Side-chain swaps in a nanobody modelled against a halobacterial DUF7718 protein

The nanobody covers a surface of the DUF7718 domain-containing protein from Halobacteria that is built from several strands, their neighbouring loops and one helix. All structures and binding outcomes described here come from computational prediction, and none has been measured.

Target sequence: MAKLYSRLLGHYDGQPYFISVSVSPNINTVEDFSVAVHYNDPNTEREVQIARIDTAHETVHFDRLYKRNQPKDTNVDFSVWDAEQHLEENWRQYASTYAENHAD

Starting nanobody: EVQLVESGGGLVKPGGSLRLSCAASGFTFSANMMAWFRQAPGKEREFVSAIQRGGRTNYVDSVKGRFTISRDNAKNSLYLQMNSLRAEDTAVYYCAAFVSTRRKSGYIIYWGQGTLVTVSS

In silico complex, binder last:
Amino acid sequence: MAKLYSRLLGHYDGQPYFISVSVSPNINTVEDFSVAVHYNDPNTEREVQIARIDTAHETVHFDRLYKRNQPKDTNVDFSVWDAEQHLEENWRQYASTYAENHAD
Amino acid sequence: EVQLVESGGGLVKPGGSLRLSCAASGFTFSANMMAWFRQAPGKEREFVSAIQRGGRTNYVDSVKGRFTISRDNAKNSLYLQMNSLRAEDTAVYYCAAFVSTRRKSGYIIYWGQGTLVTVSS
Repeated sequence: MAKLYSRLLGHYDGQPYFISVSVSPNINTVEDFSVAVHYNDPNTEREVQIARIDTAHETVHFDRLYKRNQPKDTNVDFSVWDAEQHLEENWRQYASTYAENHAD
Repeated sequence: EVQLVESGGGLVKPGGSLRLSCAASGFTFSANMMAWFRQAPGKEREFVSAIQRGGRTNYVDSVKGRFTISRDNAKNSLYLQMNSLRAEDTAVYYCAAFVSTRRKSGYIIYWGQGTLVTVSS
């Protein structure tokens, strides 16, 4: 996947959250995409994805990584921009749920 | 064939304004999302703004309130009004067209040649 762009969504609980759009095979030909919400864990300095909408085998999947079991909705009807809009509109709720499920 | 031609770049002092244009041809302009990206010397390409076929707009935080993306479907043209320019806005600005393919969730991204914006005191 090639990163098309990343941008700041805002802050939750003192942490900046980003949305990233990646495409393949390259930035000129998009056969597959991945749109993810993530932050950098200050303790490990690693990127943590909390939600992702991506293509697999010509279908679009919503990976709800903010839930403990990380369930996946399959065959959702999103374009890459529908995915970006959905995550931009809902990322705070998903971040809140992630924090509750990973408070330990 | 798809062509995107940017214009309107130039040298401007901080606090000044510029209006970028992108003339598009070779595809159904009104049916596709359009965007502006920029690239400063030695940096990765950065998203600036996008406008959907339905008119919904997005902006990178650093330009919100200062830049306005718009489109004129009758003229097959995309615009970026840039106000309150800062030195960090210096970059080559690229017009991009996300042209849907027959493949579900597929696009071809066409890029213009870029227009240089220099913000210097």

Residues are numbered sequentially along each chain, not by an antibody scheme, and swapped positions always belong to the binder. The starting nanobody is the initial running best.

The first candidate swaps M to K at position 33 in CDR1, Q to R at position 52 in CDR2 and Y to F at position 107 in CDR3. M33 and Q52 rest on target W81, while Y107 contacts target V30 and V80. The combination is predicted to leave binding about level and is not kept. K33 forms a salt bridge with target E84, R52 hydrogen-bonds to target Q85, and F107 adds contact with target W81. Lost packing at binder I109 and W111 may offset these gains.

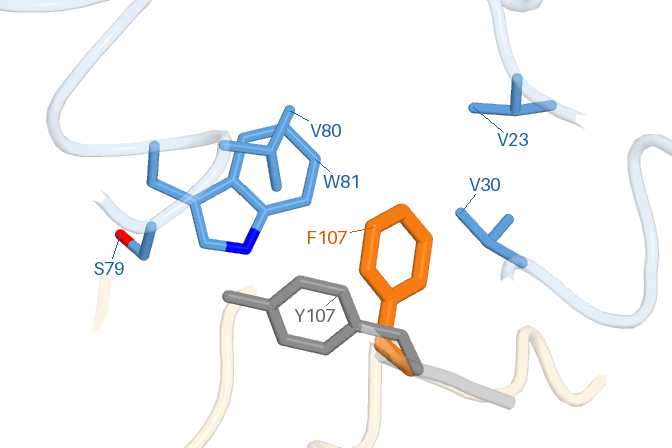
Y to F at position 107 near target V30, V80 and W81, with the old side chain gray, the new one orange and target residues blue. In every panel, a dashed line is a polar contact in that particular model; the text counts only contacts that most of the models share.

The next candidate combines R to K at position 56, F to I at position 98 and I to L at position 109. In CDR2, R56 hydrogen-bonds to target Q85. In CDR3, F98 lies against target L4 and W81, and I109 against target L4, I27, N28 and V30. These swaps are expected to reduce affinity. No reliable complex emerges, possibly because the hydrophobic contacts depend on shape, but no single swap can be blamed.

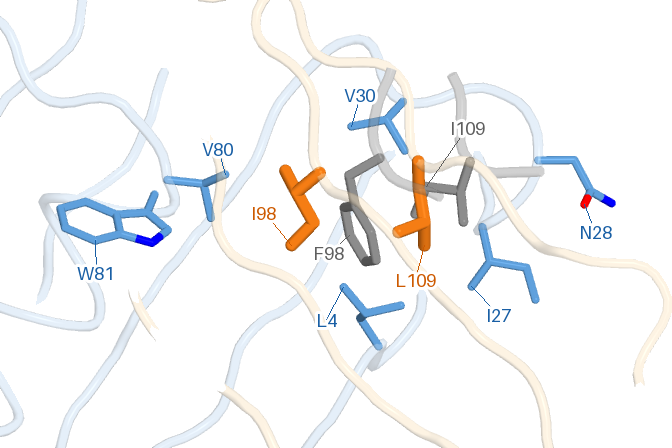
I to L at position 109 and F to I at position 98, with target L4, I27, V30 and W81.

A lone swap, I to Y at position 109, alters that same isoleucine, whose backbone also pairs with target N28. It is predicted to diminish binding sharply. The nanobody cannot be placed with confidence, which suggests that tyrosine fits poorly between target L4 and V30.

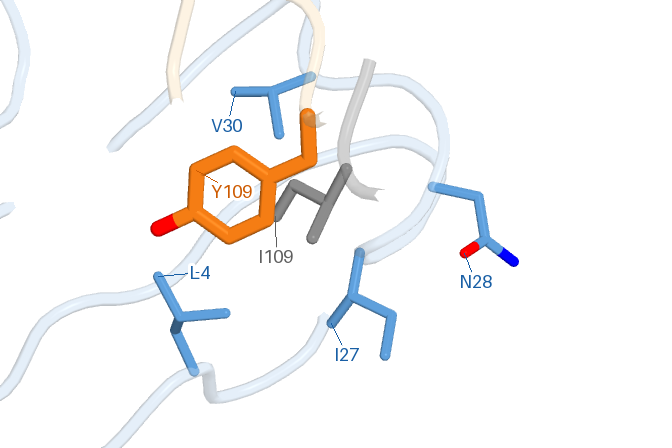
I to Y at position 109 among target L4, I27, N28 and V30.

Y to H at position 107 replaces a ring that touches target V30 and V80. Expected affinity hardly moves, and the running best stands. H107 keeps the backbone hydrogen bond to target V30 but leaves V80, and binder R103 loses its contacts. The backbone pairing may matter more here than the particular ring.

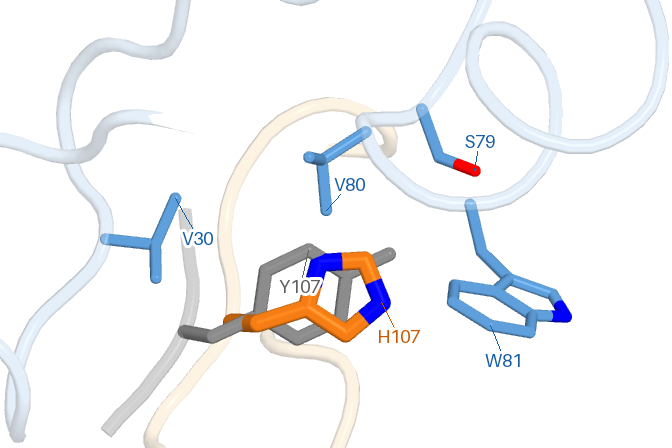
Y to H at position 107 beside target V30, V80 and W81.

Another candidate swaps Q to I at position 52, Y to V at position 107 and I to Q at position 109. Q52 touches target W81, and the other two meet at target V30. A large reduction in affinity is expected, with no dependable bound arrangement. A polar amide in the hydrophobic site of I109 is a plausible cause, though it is not tested alone.

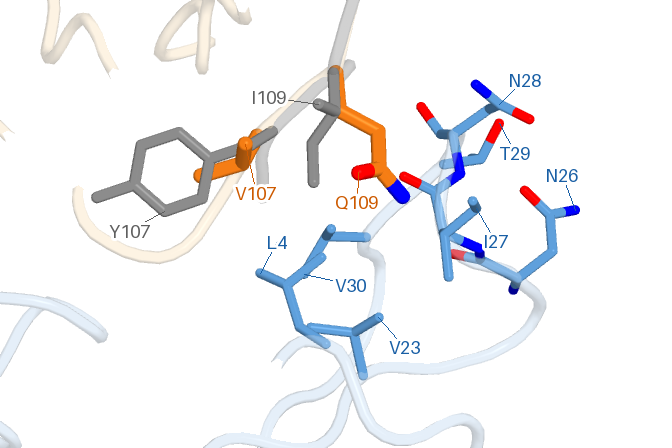
Y to V at position 107 and I to Q at position 109, overlaid on the earlier pose with target L4, I27, N28 and V30.

M to L at position 33, N to Y at position 58 and T to K at position 101 come together. M33 contacts target W81, N58 in CDR2 hydrogen-bonds to target E84, and T101 in CDR3 has no consistent partner. The set is predicted to diminish binding. Its placement is too uncertain for contacts to explain why.

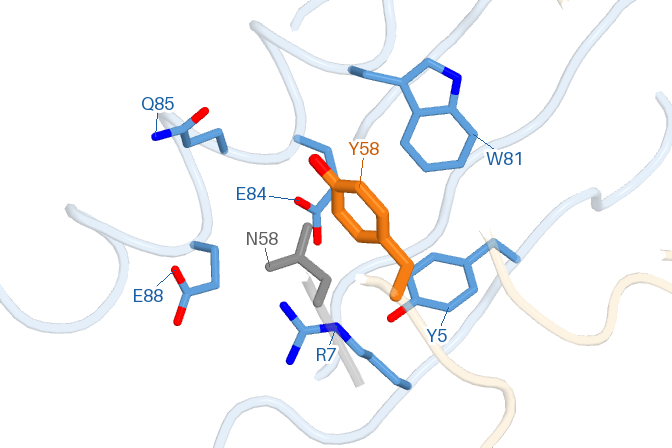
N to Y at position 58 near target R7, E84 and E88.

Y to Q at position 59 accompanies F to D at position 98. Y59 only grazes target R7, whereas F98 spans target L4 and W81. This pair is expected to reduce affinity severely and yields no credible complex. The likelier cause is the cost of burying a carboxylate against hydrophobic side chains.

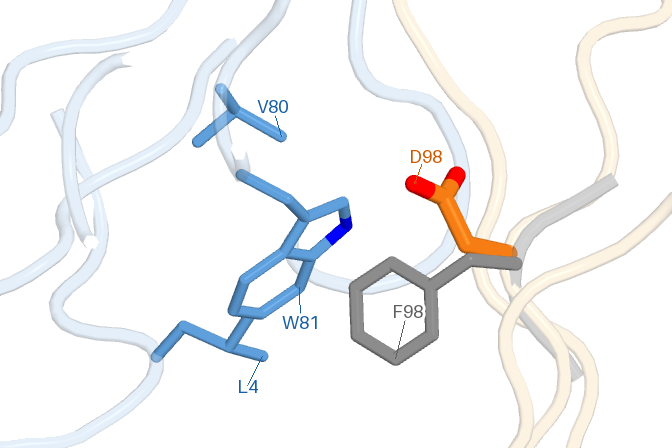
F to D at position 98, overlaid on the earlier pose with target L4, V80 and W81.

The following candidate swaps M to I at position 33, F to I at position 98 and I to L at position 108. The first two residues share target W81, and I108 lies on target T29. Diminished binding is predicted, and the pose is unresolved. Both candidates carrying I98 fall behind, hinting that the aromatic ring matters, although each includes other swaps.

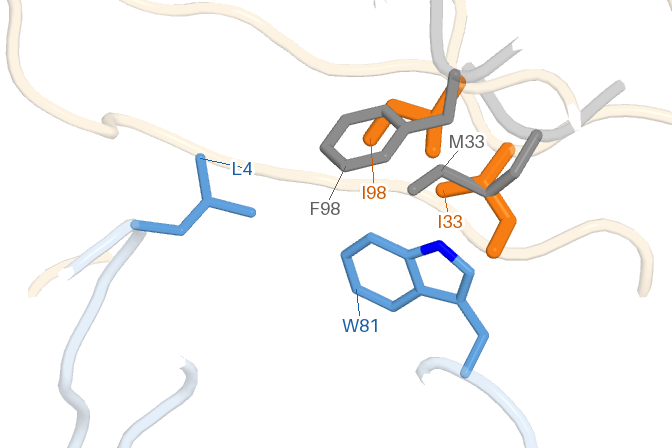
F to I at position 98 and M to I at position 33, with target L4 and W81.

R to H at position 103 replaces a CDR3 arginine that bonds to the backbone of target E31 and forms a salt bridge with target D32. Predicted binding is essentially unchanged, so the swap is set aside. H103 holds no lasting contact, implying that these polar interactions contribute little, perhaps because water competes for them.

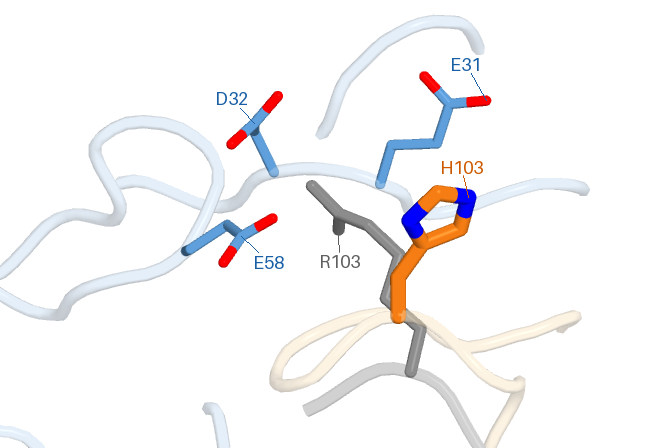
R to H at position 103 near target E31, D32 and E58.

Q to I at position 52 is paired with G to W at position 106. Q52 sits on target W81, and G106 brushes target V30. Affinity is expected to stay similar, leaving the starting nanobody as the running best. W106 engages target E31, but binder R103 lets go and I52 scarcely reaches target W81, so gains and losses may cancel.

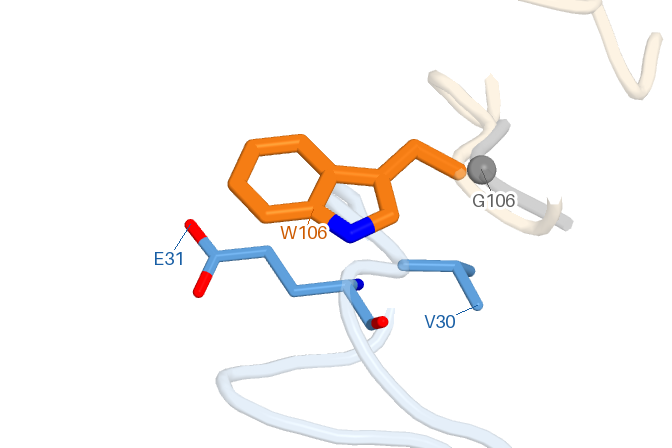
G to W at position 106 beside target V30 and E31.

S to Y at position 105 changes a small CDR3 residue that touches only target F33. The swap is predicted to boost binding, and this candidate becomes the running best. Y105 retains that contact, extends across target T55, T59 and V60, and hydrogen-bonds to target D77. Its ring probably covers surface that serine cannot reach while offering a hydroxyl to the acid.

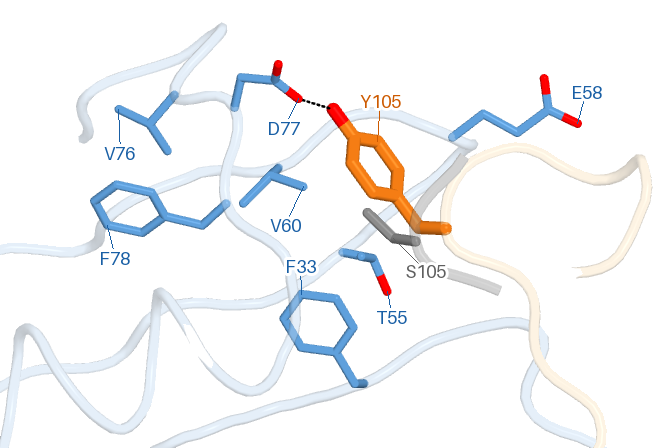
S to Y at position 105 among target F33, T55, V60 and D77.

From this design, Y to I at position 105 and I to H at position 109 alter the new tyrosine and the isoleucine beside target L4 and V30. Together they are expected to reduce affinity greatly. No trustworthy pose results. Losing the tyrosine's reach may contribute, as may placing a polar ring at position 109.

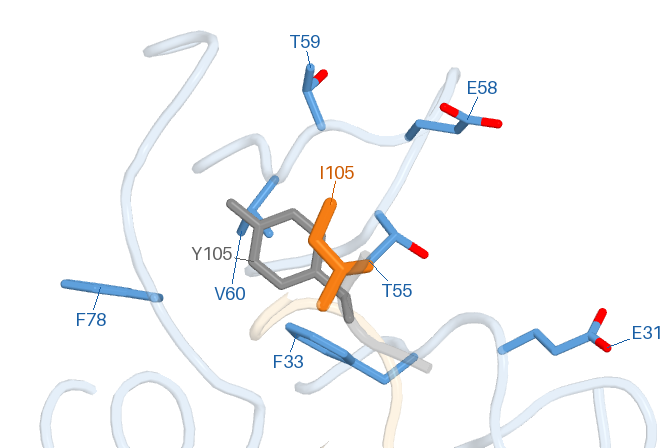
Y to I at position 105 with target F33, T55, V60 and F78.

F to R at position 98 replaces only the ring that lies against target L4 and W81. Binding is predicted to diminish steeply, and no clear docking is found. As with aspartate, a charged group seems ill suited to this hydrophobic patch.

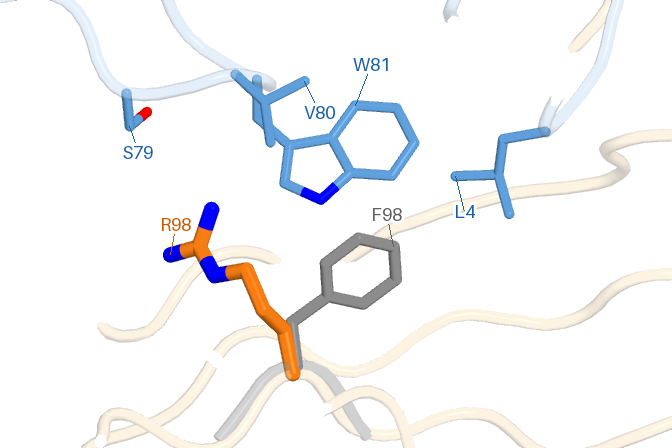
F to R at position 98, overlaid on the earlier pose with target L4, V80 and W81.

In CDR2, R to F at position 56 joins N to P at position 58. In the running best, R56 hydrogen-bonds to target Q85, and N58 to target E84 and E88. The pair is expected to enhance affinity, and both swaps are carried forward. F56 lies along target E84, Q85 and E88, P58 makes only glancing contact, and binder Y107 gains a hydrogen bond to target W81. The ring may benefit from covering the carbon stems of these polar helix residues, and proline may stiffen the backbone, but their effects are not separated.

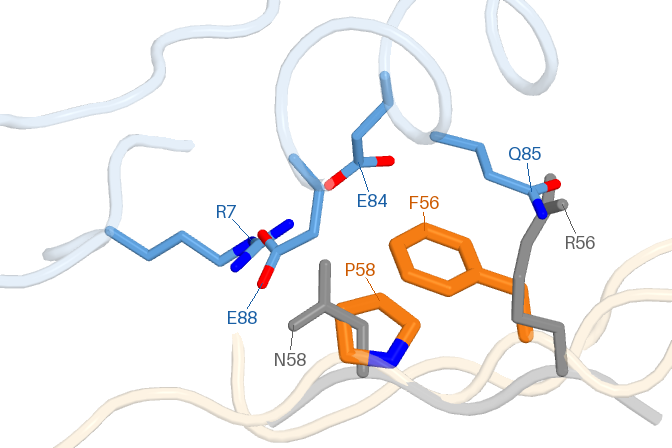
R to F at position 56 and N to P at position 58 near target R7, E84, Q85 and E88, with the old binder overlaid on the new pose.

Q to R at position 52, at the contact with target W81, is now made alone. It leaves predicted binding much the same and is not retained. R52 keeps that contact and adds a salt bridge to target D82 and a hydrogen bond to target Q85, which may only repay the cost of shedding water.

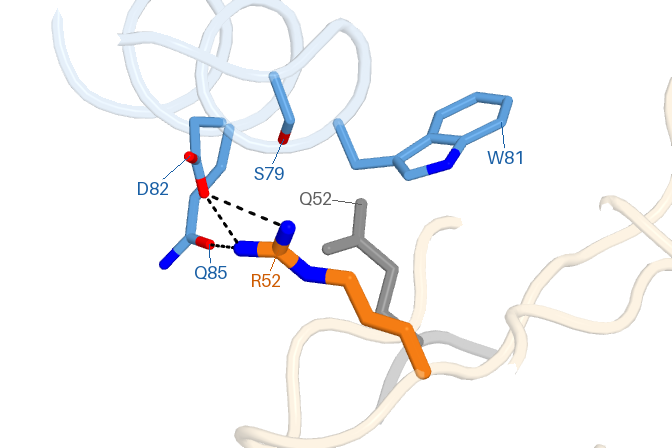
Q to R at position 52 beside target W81, D82 and Q85.

The same swap is then combined with I to T at position 108, where isoleucine rests on target T29. Expected affinity again holds steady, as does the running best. R52 makes the same contacts, T108 merely skims target N28, and binder Y107 parts from target W81. The contact with target T29 appears dispensable.

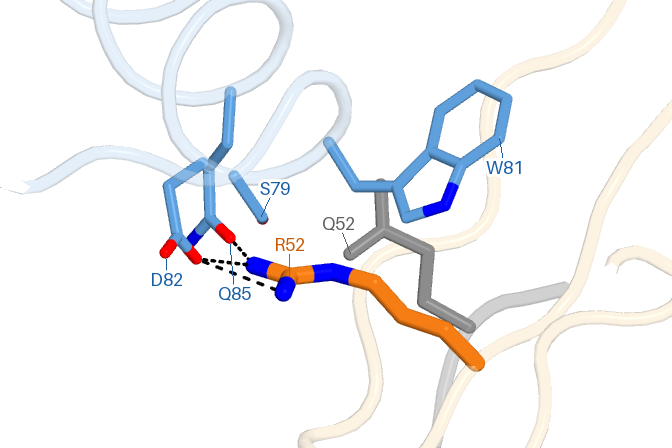
Q to R at position 52 with target S79, W81, D82 and Q85.

A related candidate combines M to P at position 33, Q to R at position 52 and I to T at position 108, replacing two residues on target W81 and one on target T29. It is predicted to boost binding and becomes the running best. P33 and R52 both touch target W81, but R52 now bonds to target Y5 and forms a salt bridge with target E84. Only proline distinguishes this candidate from the previous one, so it accounts for the gain in this setting, perhaps by making room for the arginine to turn.

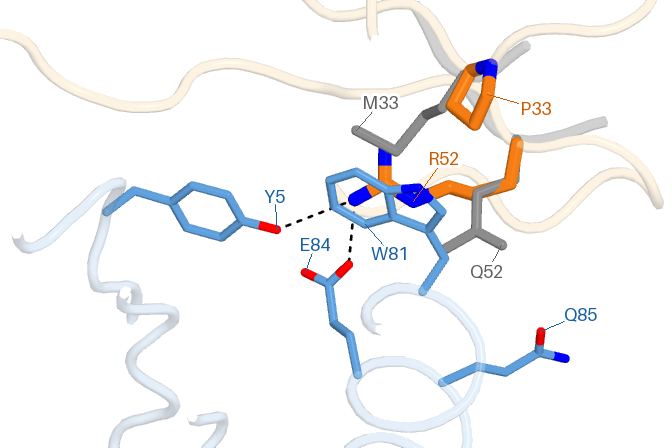
Q to R at position 52 and M to P at position 33, with target Y5, W81, E84 and Q85.

F to H at position 56 and P to W at position 58 replace the ring on the target helix and the proline lightly touching target R7 and E84. Little change in affinity is expected, and neither swap is kept. H56 contacts only target Q85, while W58 reaches target W81 and Q85 and hydrogen-bonds to target E84 and E88. Binder R52 shifts from target E84 to D82 and binder K104 loses its salt bridge, suggesting an even trade.

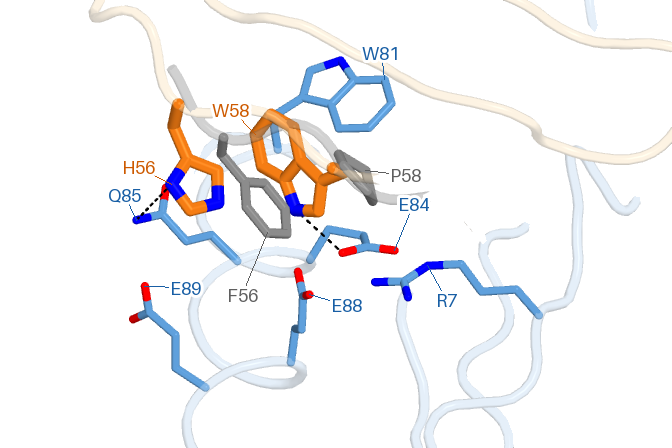
F to H at position 56 and P to W at position 58 near target W81, E84, Q85 and E88.

The overall best design carries P33, R52, F56, P58, Y105 and T108. Together these swaps are expected to enhance affinity greatly over the start, although the modelled interface is only moderately confident.

Final nanobody: EVQLVESGGGLVKPGGSLRLSCAASGFTFSANPMAWFRQAPGKEREFVSAIRRGGFTPYVDSVKGRFTISRDNAKNSLYLQMNSLRAEDTAVYYCAAFVSTRRKYGYTIYWGQGTLVTVSS

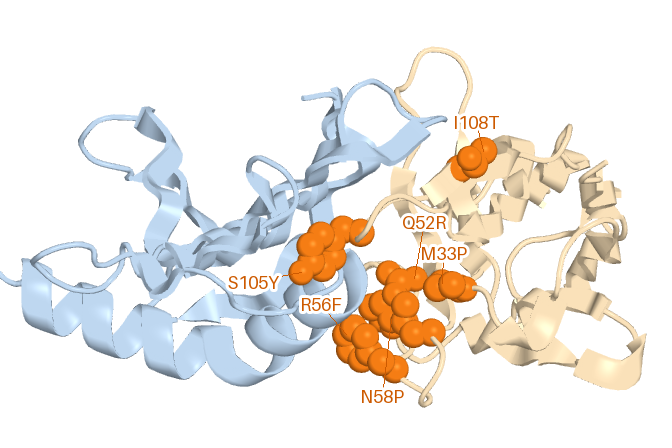
The whole final complex, with the target pale blue, the binder pale orange and side chains that differ from the start as orange spheres.

The predictions favor a hydrophobic centre, with binder F98 against target L4 and W81, and binder I109 against target L4, I27 and V30. Backbone bonds from binder positions 107 and 109 to target V30 and N28 align CDR3, while framework F37, F47 and W111 cover adjoining surface. Around this centre, they favor a tyrosine at position 105 reaching target F33, V60 and D77, a phenylalanine at position 56 on the helix together with proline at 58, and a proline at position 33 together with an arginine at 52 that meets target E84. Binder positions 103 and 108 appear more forgiving, as does the choice of ring at 107, and extra polar bonds alone bring no dependable gain. The predictions argue against charge or loss of the ring at position 98, and against replacing I109, since every candidate that does so is predicted to diminish binding.